Mutating a minibinder against a gammaproteobacterial aminopeptidase

Target, an aminopeptidase from Gammaproteobacteria (possibly a single domain of it): MGVSQPAKFGEDWSDERVRGYLDRQPPAGDNADFHVLYTAYKHMRADDFARFLGYFLEAGRDIEARNADGQRLRDVIASHPQSAAFVQLLDDTAA

Starting minibinder: QEEEELSEEEKEYIQKKIELYRKFERLEDKFVEILLKMPNGSEEAEELQYRASQAYQEFDEIYDEDIPFEVLKAKIEEVEAEYEELIRLLEALA

Predicted structure:
Amino acid sequence: MGVSQPAKFGEDWSDERVRGYLDRQPPAGDNADFHVLYTAYKHMRADDFARFLGYFLEAGRDIEARNADGQRLRDVIASHPQSAAFVQLLDDTAA
Amino acid sequence: QEEEELSEEEKEYIQKKIELYRKFERLEDKFVEILLKMPNGSEEAEELQYRASQAYQEFDEIYDEDIPFEVLKAKIEEVEAEYEELIRLLEALA
């Protein structure tokens, strides 16, 4: 594959790449569903995260999963200025 | 529930891999913390974020490989060096 320019940012991830995040395993002691949600949040743009949430619920995972401090992902990111789209996605999906 | 025996050597190997994972996780957390303090719309920061996601994918693939620990560690250290460079570049933009 010959590429004469850098790959463009912002391109949508493949379904395979997005689904692959469901298989992320936390270190021992962490809540697995929270870990997968947070890992997706850290690496995905909002559009990809929306698709991820669909797969996450399809797999029967718990969107209300809590970390060791008793916080859901929604709680952790609620104060982050640039997370509004993610908060909306989490709220819409939980409804 | 079946109890599976792990040798002490296997337990130590697993623990050493967990430590590598947590070390990489700390790099990711540092990158995200810097990114979240930056203004929206920075094209350069978005390109760095994309590169960081590719580095994580490399880490994840290496971490699951069935290879000797010393080879796995060496490969992961190369990805860590790439990630540390991404952190430095992001800090320069902040």

All structures and effects below come from computational prediction, and none has been confirmed by experiment.

1. E47K scores about level with the starting design, which remains the parent sequence. Position 47, in the binder's second helix, lies against target F9 as either glutamate or lysine. Both offer an aromatic ring a run of methylene groups, which may be why reversing the charge matters so little.

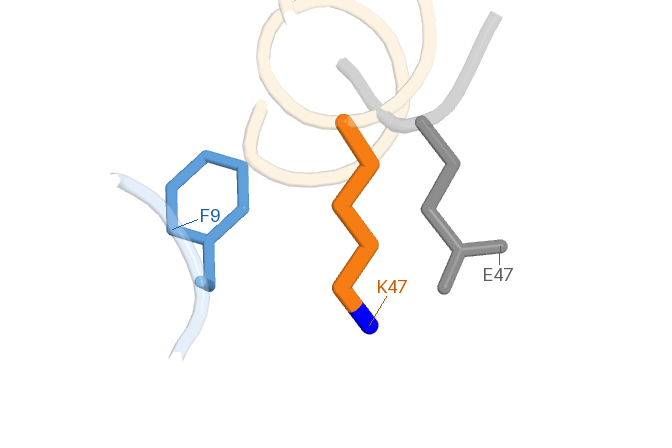
E47K next to target F9, with the old side chain in gray, the new one in orange and target residues in blue. In every panel, a dashed line is a polar contact in that particular model; only those that persist from model to model count as bonds in the text.

2. L36Y is superior by the score and is carried forward. In the binder's first helix, leucine rests only on target H80. Tyrosine packs against target Y41, H80 and Q82 and hydrogen-bonds to the Y41 backbone, while its own backbone bonds to that of Q82. A long ring with a polar tip seems well suited to spanning this site. Binder Y50 also gains contacts along target A7, K8 and F9, which may contribute.

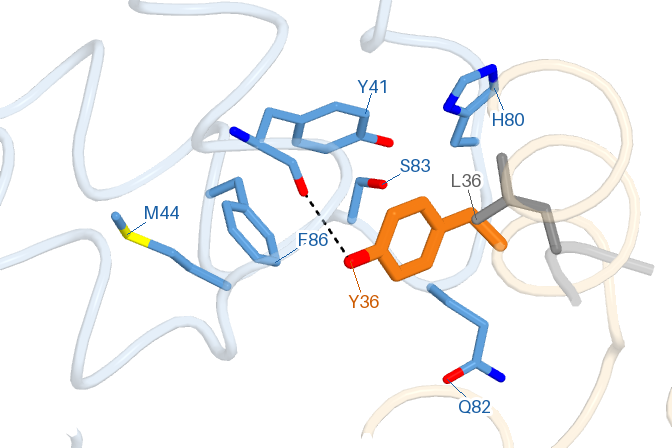
L36Y among target Y41, M44, H80, Q82, S83 and F86.

3. E28F+E43K scores far below the parent sequence and is dropped. Binder E28, in the first helix, had a salt bridge to target K42 and a hydrogen bond to H43, while binder E43, in the second, lay on target F9. The mutant cannot be placed reliably on the target, so there are no new contacts to read. Phenylalanine can make neither of E28's polar interactions, a plausible cause, but E43K could share the blame.

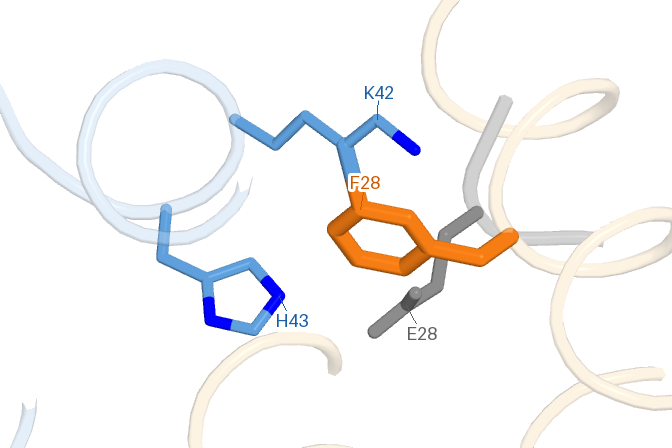
The E28F site with target K42 and H43.

4. R22Y leaves the score essentially unchanged and is not kept. In the binder's first helix, arginine packs on target P27 and pairs with D30, whereas tyrosine keeps only the proline contact. An unfavorable approach of binder E25 to target D30 also disappears, so the loss and the relief may cancel, or this salt bridge may simply be worth little.

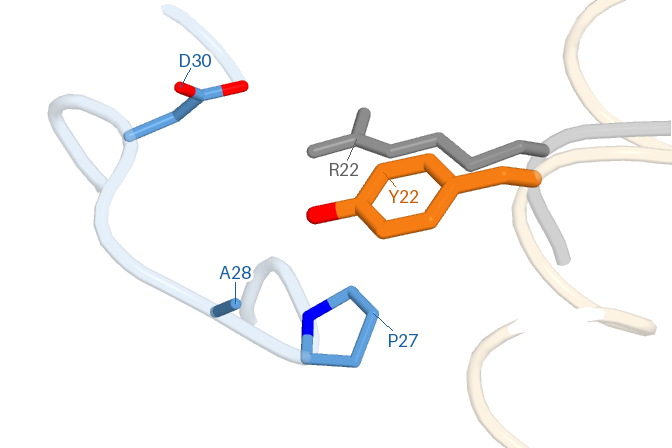
R22Y beside target P27, A28 and D30.

5. Y21A+Y36H is expected to hurt, so both tyrosines stay. Binder Y21, in the first helix, covers target P27 and H35 and hydrogen-bonds to H35, but alanine only grazes P27. Histidine at binder 36 retains the packing on target Y41, H80 and Q82, with hydrogen bonds to Y41 and S83. Elsewhere, binder E28 loses its bond to target H43, and binder Y50 comes off target K8 and F9. Removing the ring at 21 looks like the larger local loss, though the mutations are not tested separately.

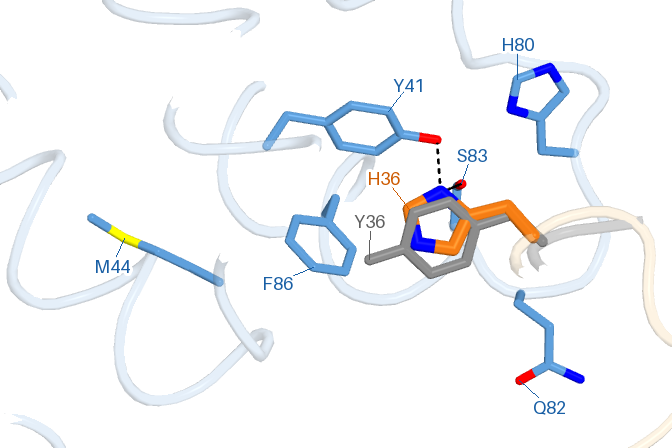
Y36H surrounded by target Y41, M44, H80, Q82, S83 and F86.

6. With Y56F the predicted effect is neutral, and the parent sequence stands. Either ring, projecting from the binder's second helix, packs against target Y21, R24, T39 and H43. The hydroxyl appears dispensable, which suggests that the ring does the work here.

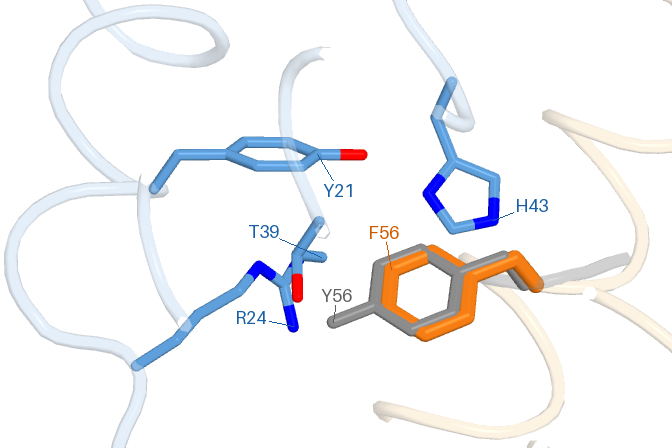
Y56F against target Y21, R24, T39 and H43.

7. Q54L scores much the same as the parent sequence and is set aside. Glutamine in the binder's second helix hydrogen-bonds to target R17, while leucine, unable to do so, packs on target P6. This may be an even exchange of polar for hydrophobic contact, or a position that contributes little either way.

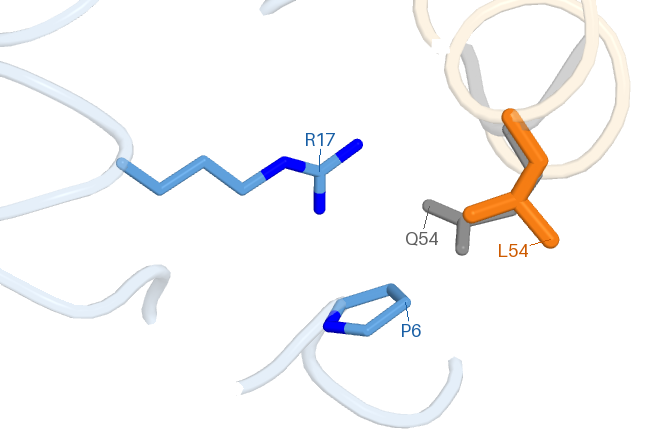
Q54L with target P6 and R17.

8. Y50Q is expected neither to help nor to hurt, and the tyrosine is retained. From the binder's second helix, Y50 lies along the target's A7, K8 and F9 loop and hydrogen-bonds to the A7 backbone. Glutamine just brushes F9 and G10. The contacts would suggest a penalty and do not explain its absence, a reminder that a well-connected residue can be replaceable.

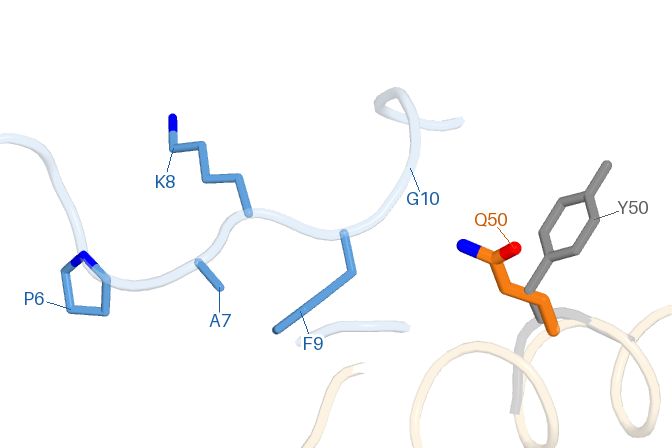
Y50Q along the target stretch from P6 to G10.

9. R22Q makes no real difference to the score and is not adopted. The binder's glutamine holds neither target P27 nor D30, and the repulsive approach of binder E25 to D30 again goes away. Together with R22Y, this suggests that the arginine's contacts bring little net benefit.

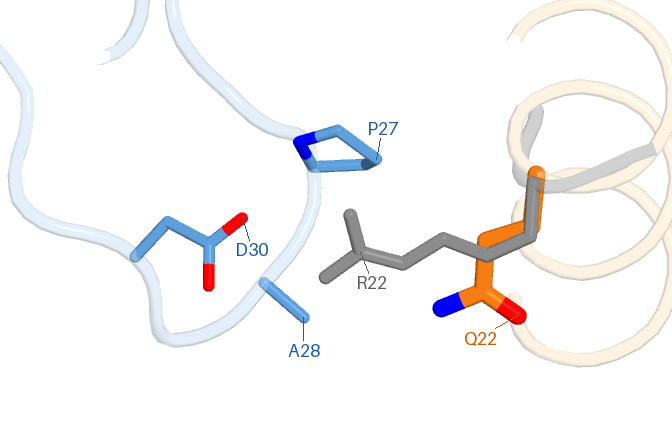
R22Q near target P27, A28 and D30.

10. The predicted effect of E47K+Q49H is strongly positive, and this mutant becomes the parent sequence. Binder K47 lies on target F9 just as glutamate did. At 49, also in the second helix, glutamine had only skimmed target K42, H43 and M44, whereas histidine hydrogen-bonds to the K42 backbone. Binder K37 also picks up target H80, and the backbone of binder G41 bonds to target Q82. Because E47K alone was neutral in the starting design, the likelier contributor is histidine, whose rigid ring may hold a donor in place. Q49H is not tested alone, however, so a joint effect remains possible.

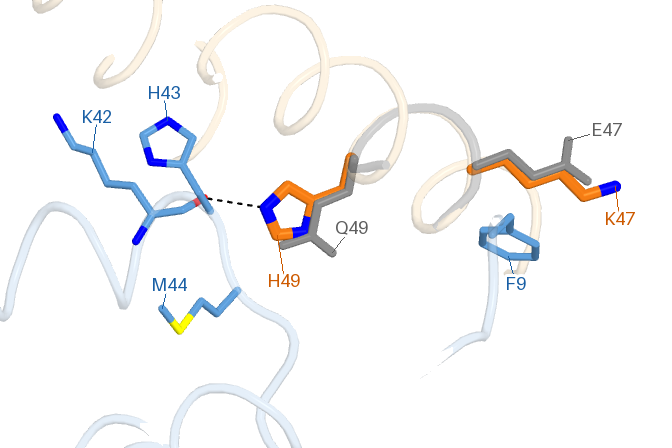
Q49H and E47K with target F9, K42, H43 and M44.

11. Q15K+S53V ties with the parent sequence, more or less, and neither mutation is kept. Binder position 15, in the first helix, has no lasting target contact in either form. At 53, in the second, valine stays on target H43 and reaches W13 but gives up serine's hydrogen bond to the H43 backbone. Binder Q54 also loses its bond to target R17, and some nearby packing shifts. The new hydrophobic contact may merely offset these losses.

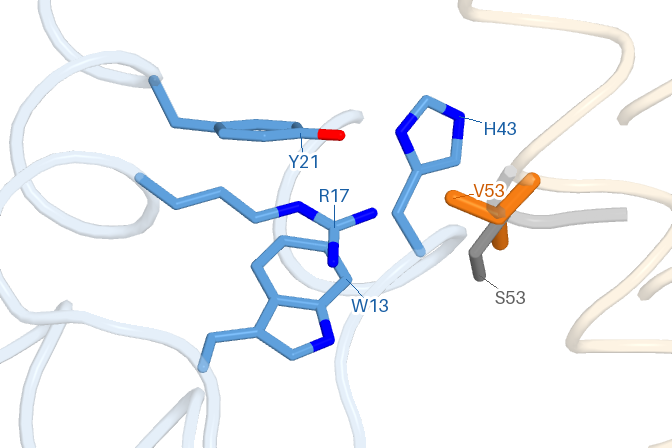
S53V among target W13, R17, Y21 and H43.

12. Y50R is inferior by the score and is discarded. The binder's arginine leaves target A7, K8 and F9, hydrogen-bonds to the E11 backbone, packs on W13 and R45, and forms a salt bridge with D48. It also brings a positive charge close to target R45. Since glutamine gave up most of the tyrosine's contacts without penalty in an earlier parent sequence, that repulsion is a more likely explanation than the missing ring.

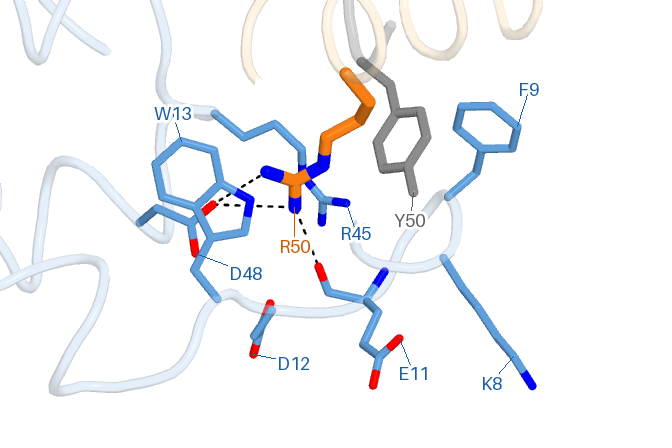
Y50R with target K8, F9, E11, D12, W13, R45 and D48.

13. For E43L+Y56W the predicted effect is negative, and the parent sequence is unchanged. Leucine at binder 43 rests on target F9, as glutamate did. Tryptophan at binder 56 keeps the packing on target Y21, R24, T39 and H43 but lacks the hydrogen bond that tyrosine makes to R24 in this parent sequence, and binder S53 stops packing on H43. Given that phenylalanine was tolerated, the indole's bulk is a likelier problem than the missing hydroxyl. Losing the acid at 43 could also be responsible.

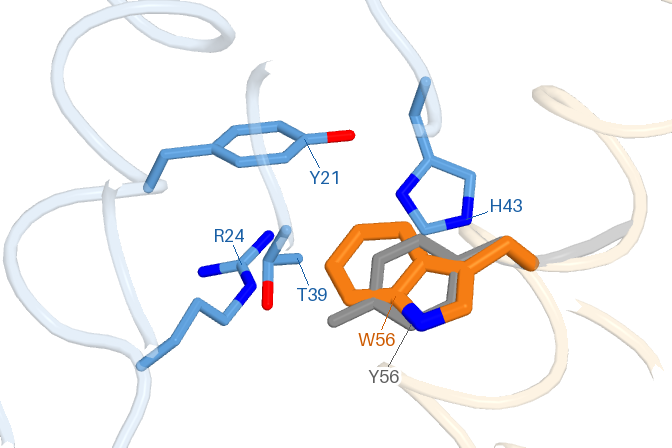
Y56W against target Y21, R24, T39 and H43.

14. D29E scores below the parent sequence, so aspartate stays. From the binder's first helix, D29 hydrogen-bonds to target Y38 and forms a salt bridge with K42. Glutamate only packs on Y38, and the neighboring binder E28 loses its bond to target H43. The charge is the same, so the extra methylene probably carries the carboxylate out of position.

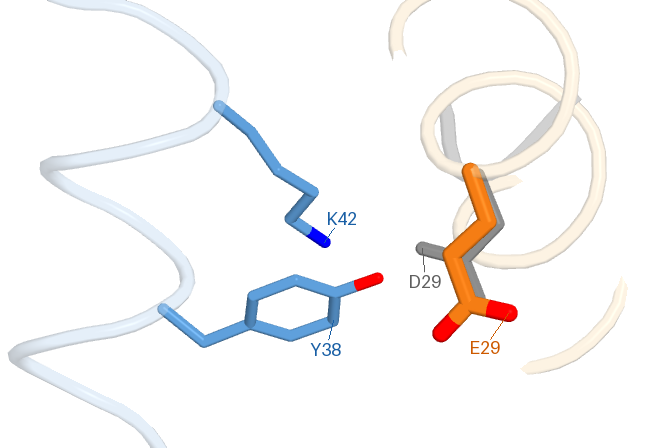
D29E beside target Y38 and K42.

15. R22N+E28Y is expected to hurt and is not carried forward. Asparagine at binder 22 loses target P27 and D30. Tyrosine at binder 28 still packs on target K42 and H43 and hydrogen-bonds to H43 and the K42 backbone, but it cannot form the salt bridge. Binder Y21 also loses its hold on target P27 and H35, despite new hydrogen bonds elsewhere. Other replacements at 22 were harmless, which casts suspicion on the lost charge at 28 without isolating it.

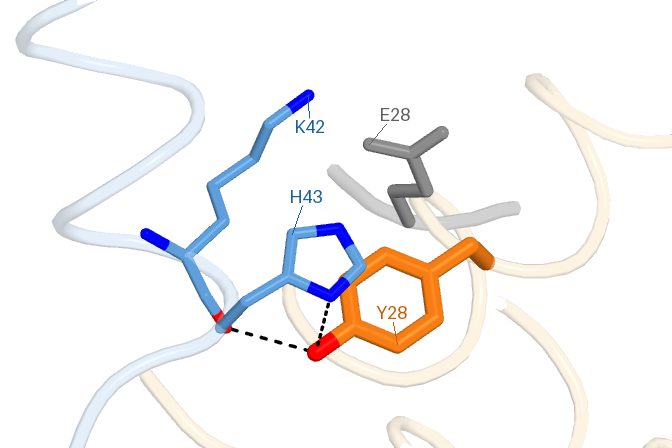
E28Y with target K42 and H43.

16. S53T+Q57E scores above the parent sequence and replaces it. Threonine at binder 53 keeps serine's hydrogen bond to the target H43 backbone and adds packing on W13, combining what serine and valine each offered. One turn along the second helix, glutamate at 57 converts a hydrogen bond with target R17 into a salt bridge, and it both packs on and hydrogen-bonds to target Y21. The gain comes despite some lost contacts, including the bonds from binder Y56 to target R24 and from binder G41 to target Q82. Both mutations make chemical sense, and the credit cannot be divided.

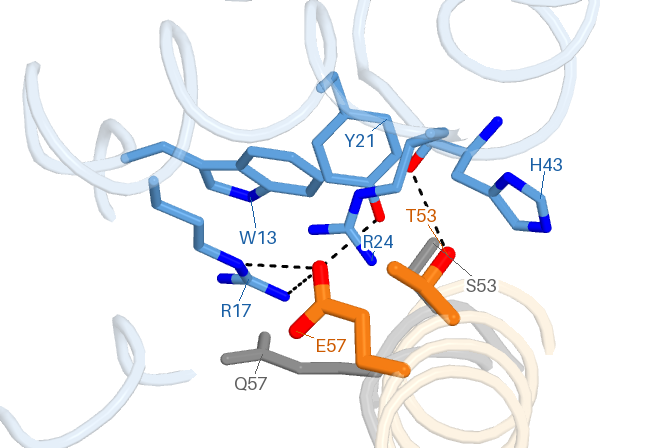
S53T and Q57E with target W13, R17, Y21, R24 and H43.

17. L35Y+E84A scores on a par with the parent sequence and is left out. Binder position 35, in the first helix, is only in glancing contact with target Q82 as either residue, and 84, in the third helix, has no stable target contact. The backbone bond from binder G41 to target Q82 returns without a noticeable benefit.

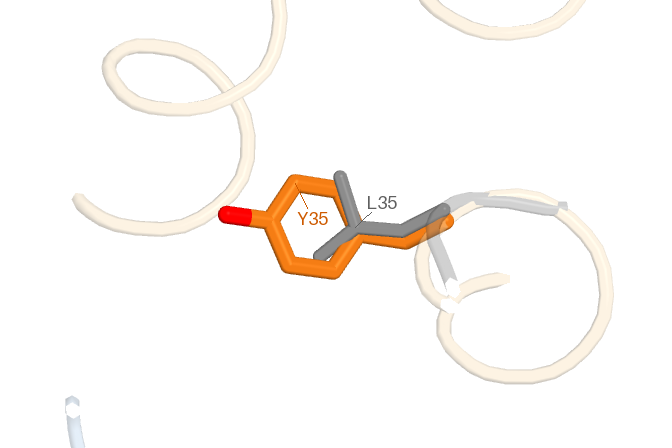
L35Y, with no target residue close enough to be drawn.

The best design overall is mutant 16, which carries L36Y+E47K+Q49H+S53T+Q57E. It scores far above the starting design, and its interface is predicted with confidence.

Final sequence: QEEEELSEEEKEYIQKKIELYRKFERLEDKFVEILYKMPNGSEEAEKLHYRATQAYEEFDEIYDEDIPFEVLKAKIEEVEAEYEELIRLLEALA

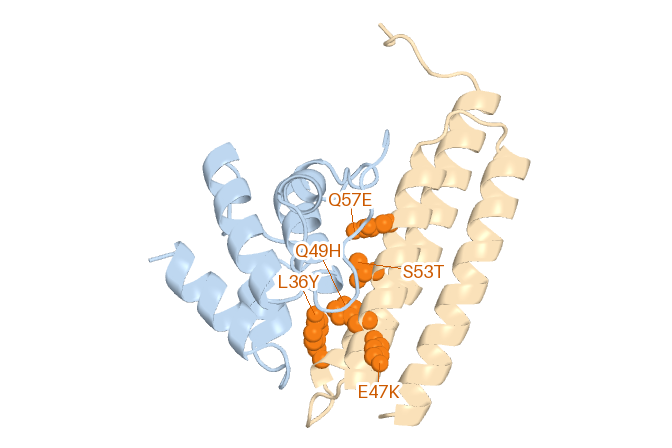
The final complex, with the target in pale blue, the binder in pale orange and the side chains that differ from the start as orange spheres.

The predictions favor a binder that meets target K42 and H43 with well-placed polar groups. That means glutamate at binder 28 and the shorter aspartate at 29 for the lysine's charge, with histidine at 49 and threonine at 53 bonding to the target backbone and the threonine also touching target W13. Acids at binder 57 and 60 pair with target R17 and R24, though 60 was never varied and the gains involving 49, 53 and 57 all came from double mutants.

Aromatic rings are favored around these polar contacts. The clearest case is tyrosine at binder 36, across target Y41, H80 and Q82. Tyrosine or phenylalanine suits binder 56, against target Y21, R24, T39 and H43, and binder Y21 is probably worth keeping over target P27 and H35. Binder positions 22, 47 and 54 appear more forgiving.

The predictions argue against lengthening binder D29 or placing arginine at 50, near target R45. With less certainty, since each was tested alongside another mutation, they also disfavor aromatics at 28, lysine or leucine at 43, alanine at 21, histidine at 36, asparagine at 22 and tryptophan at 56.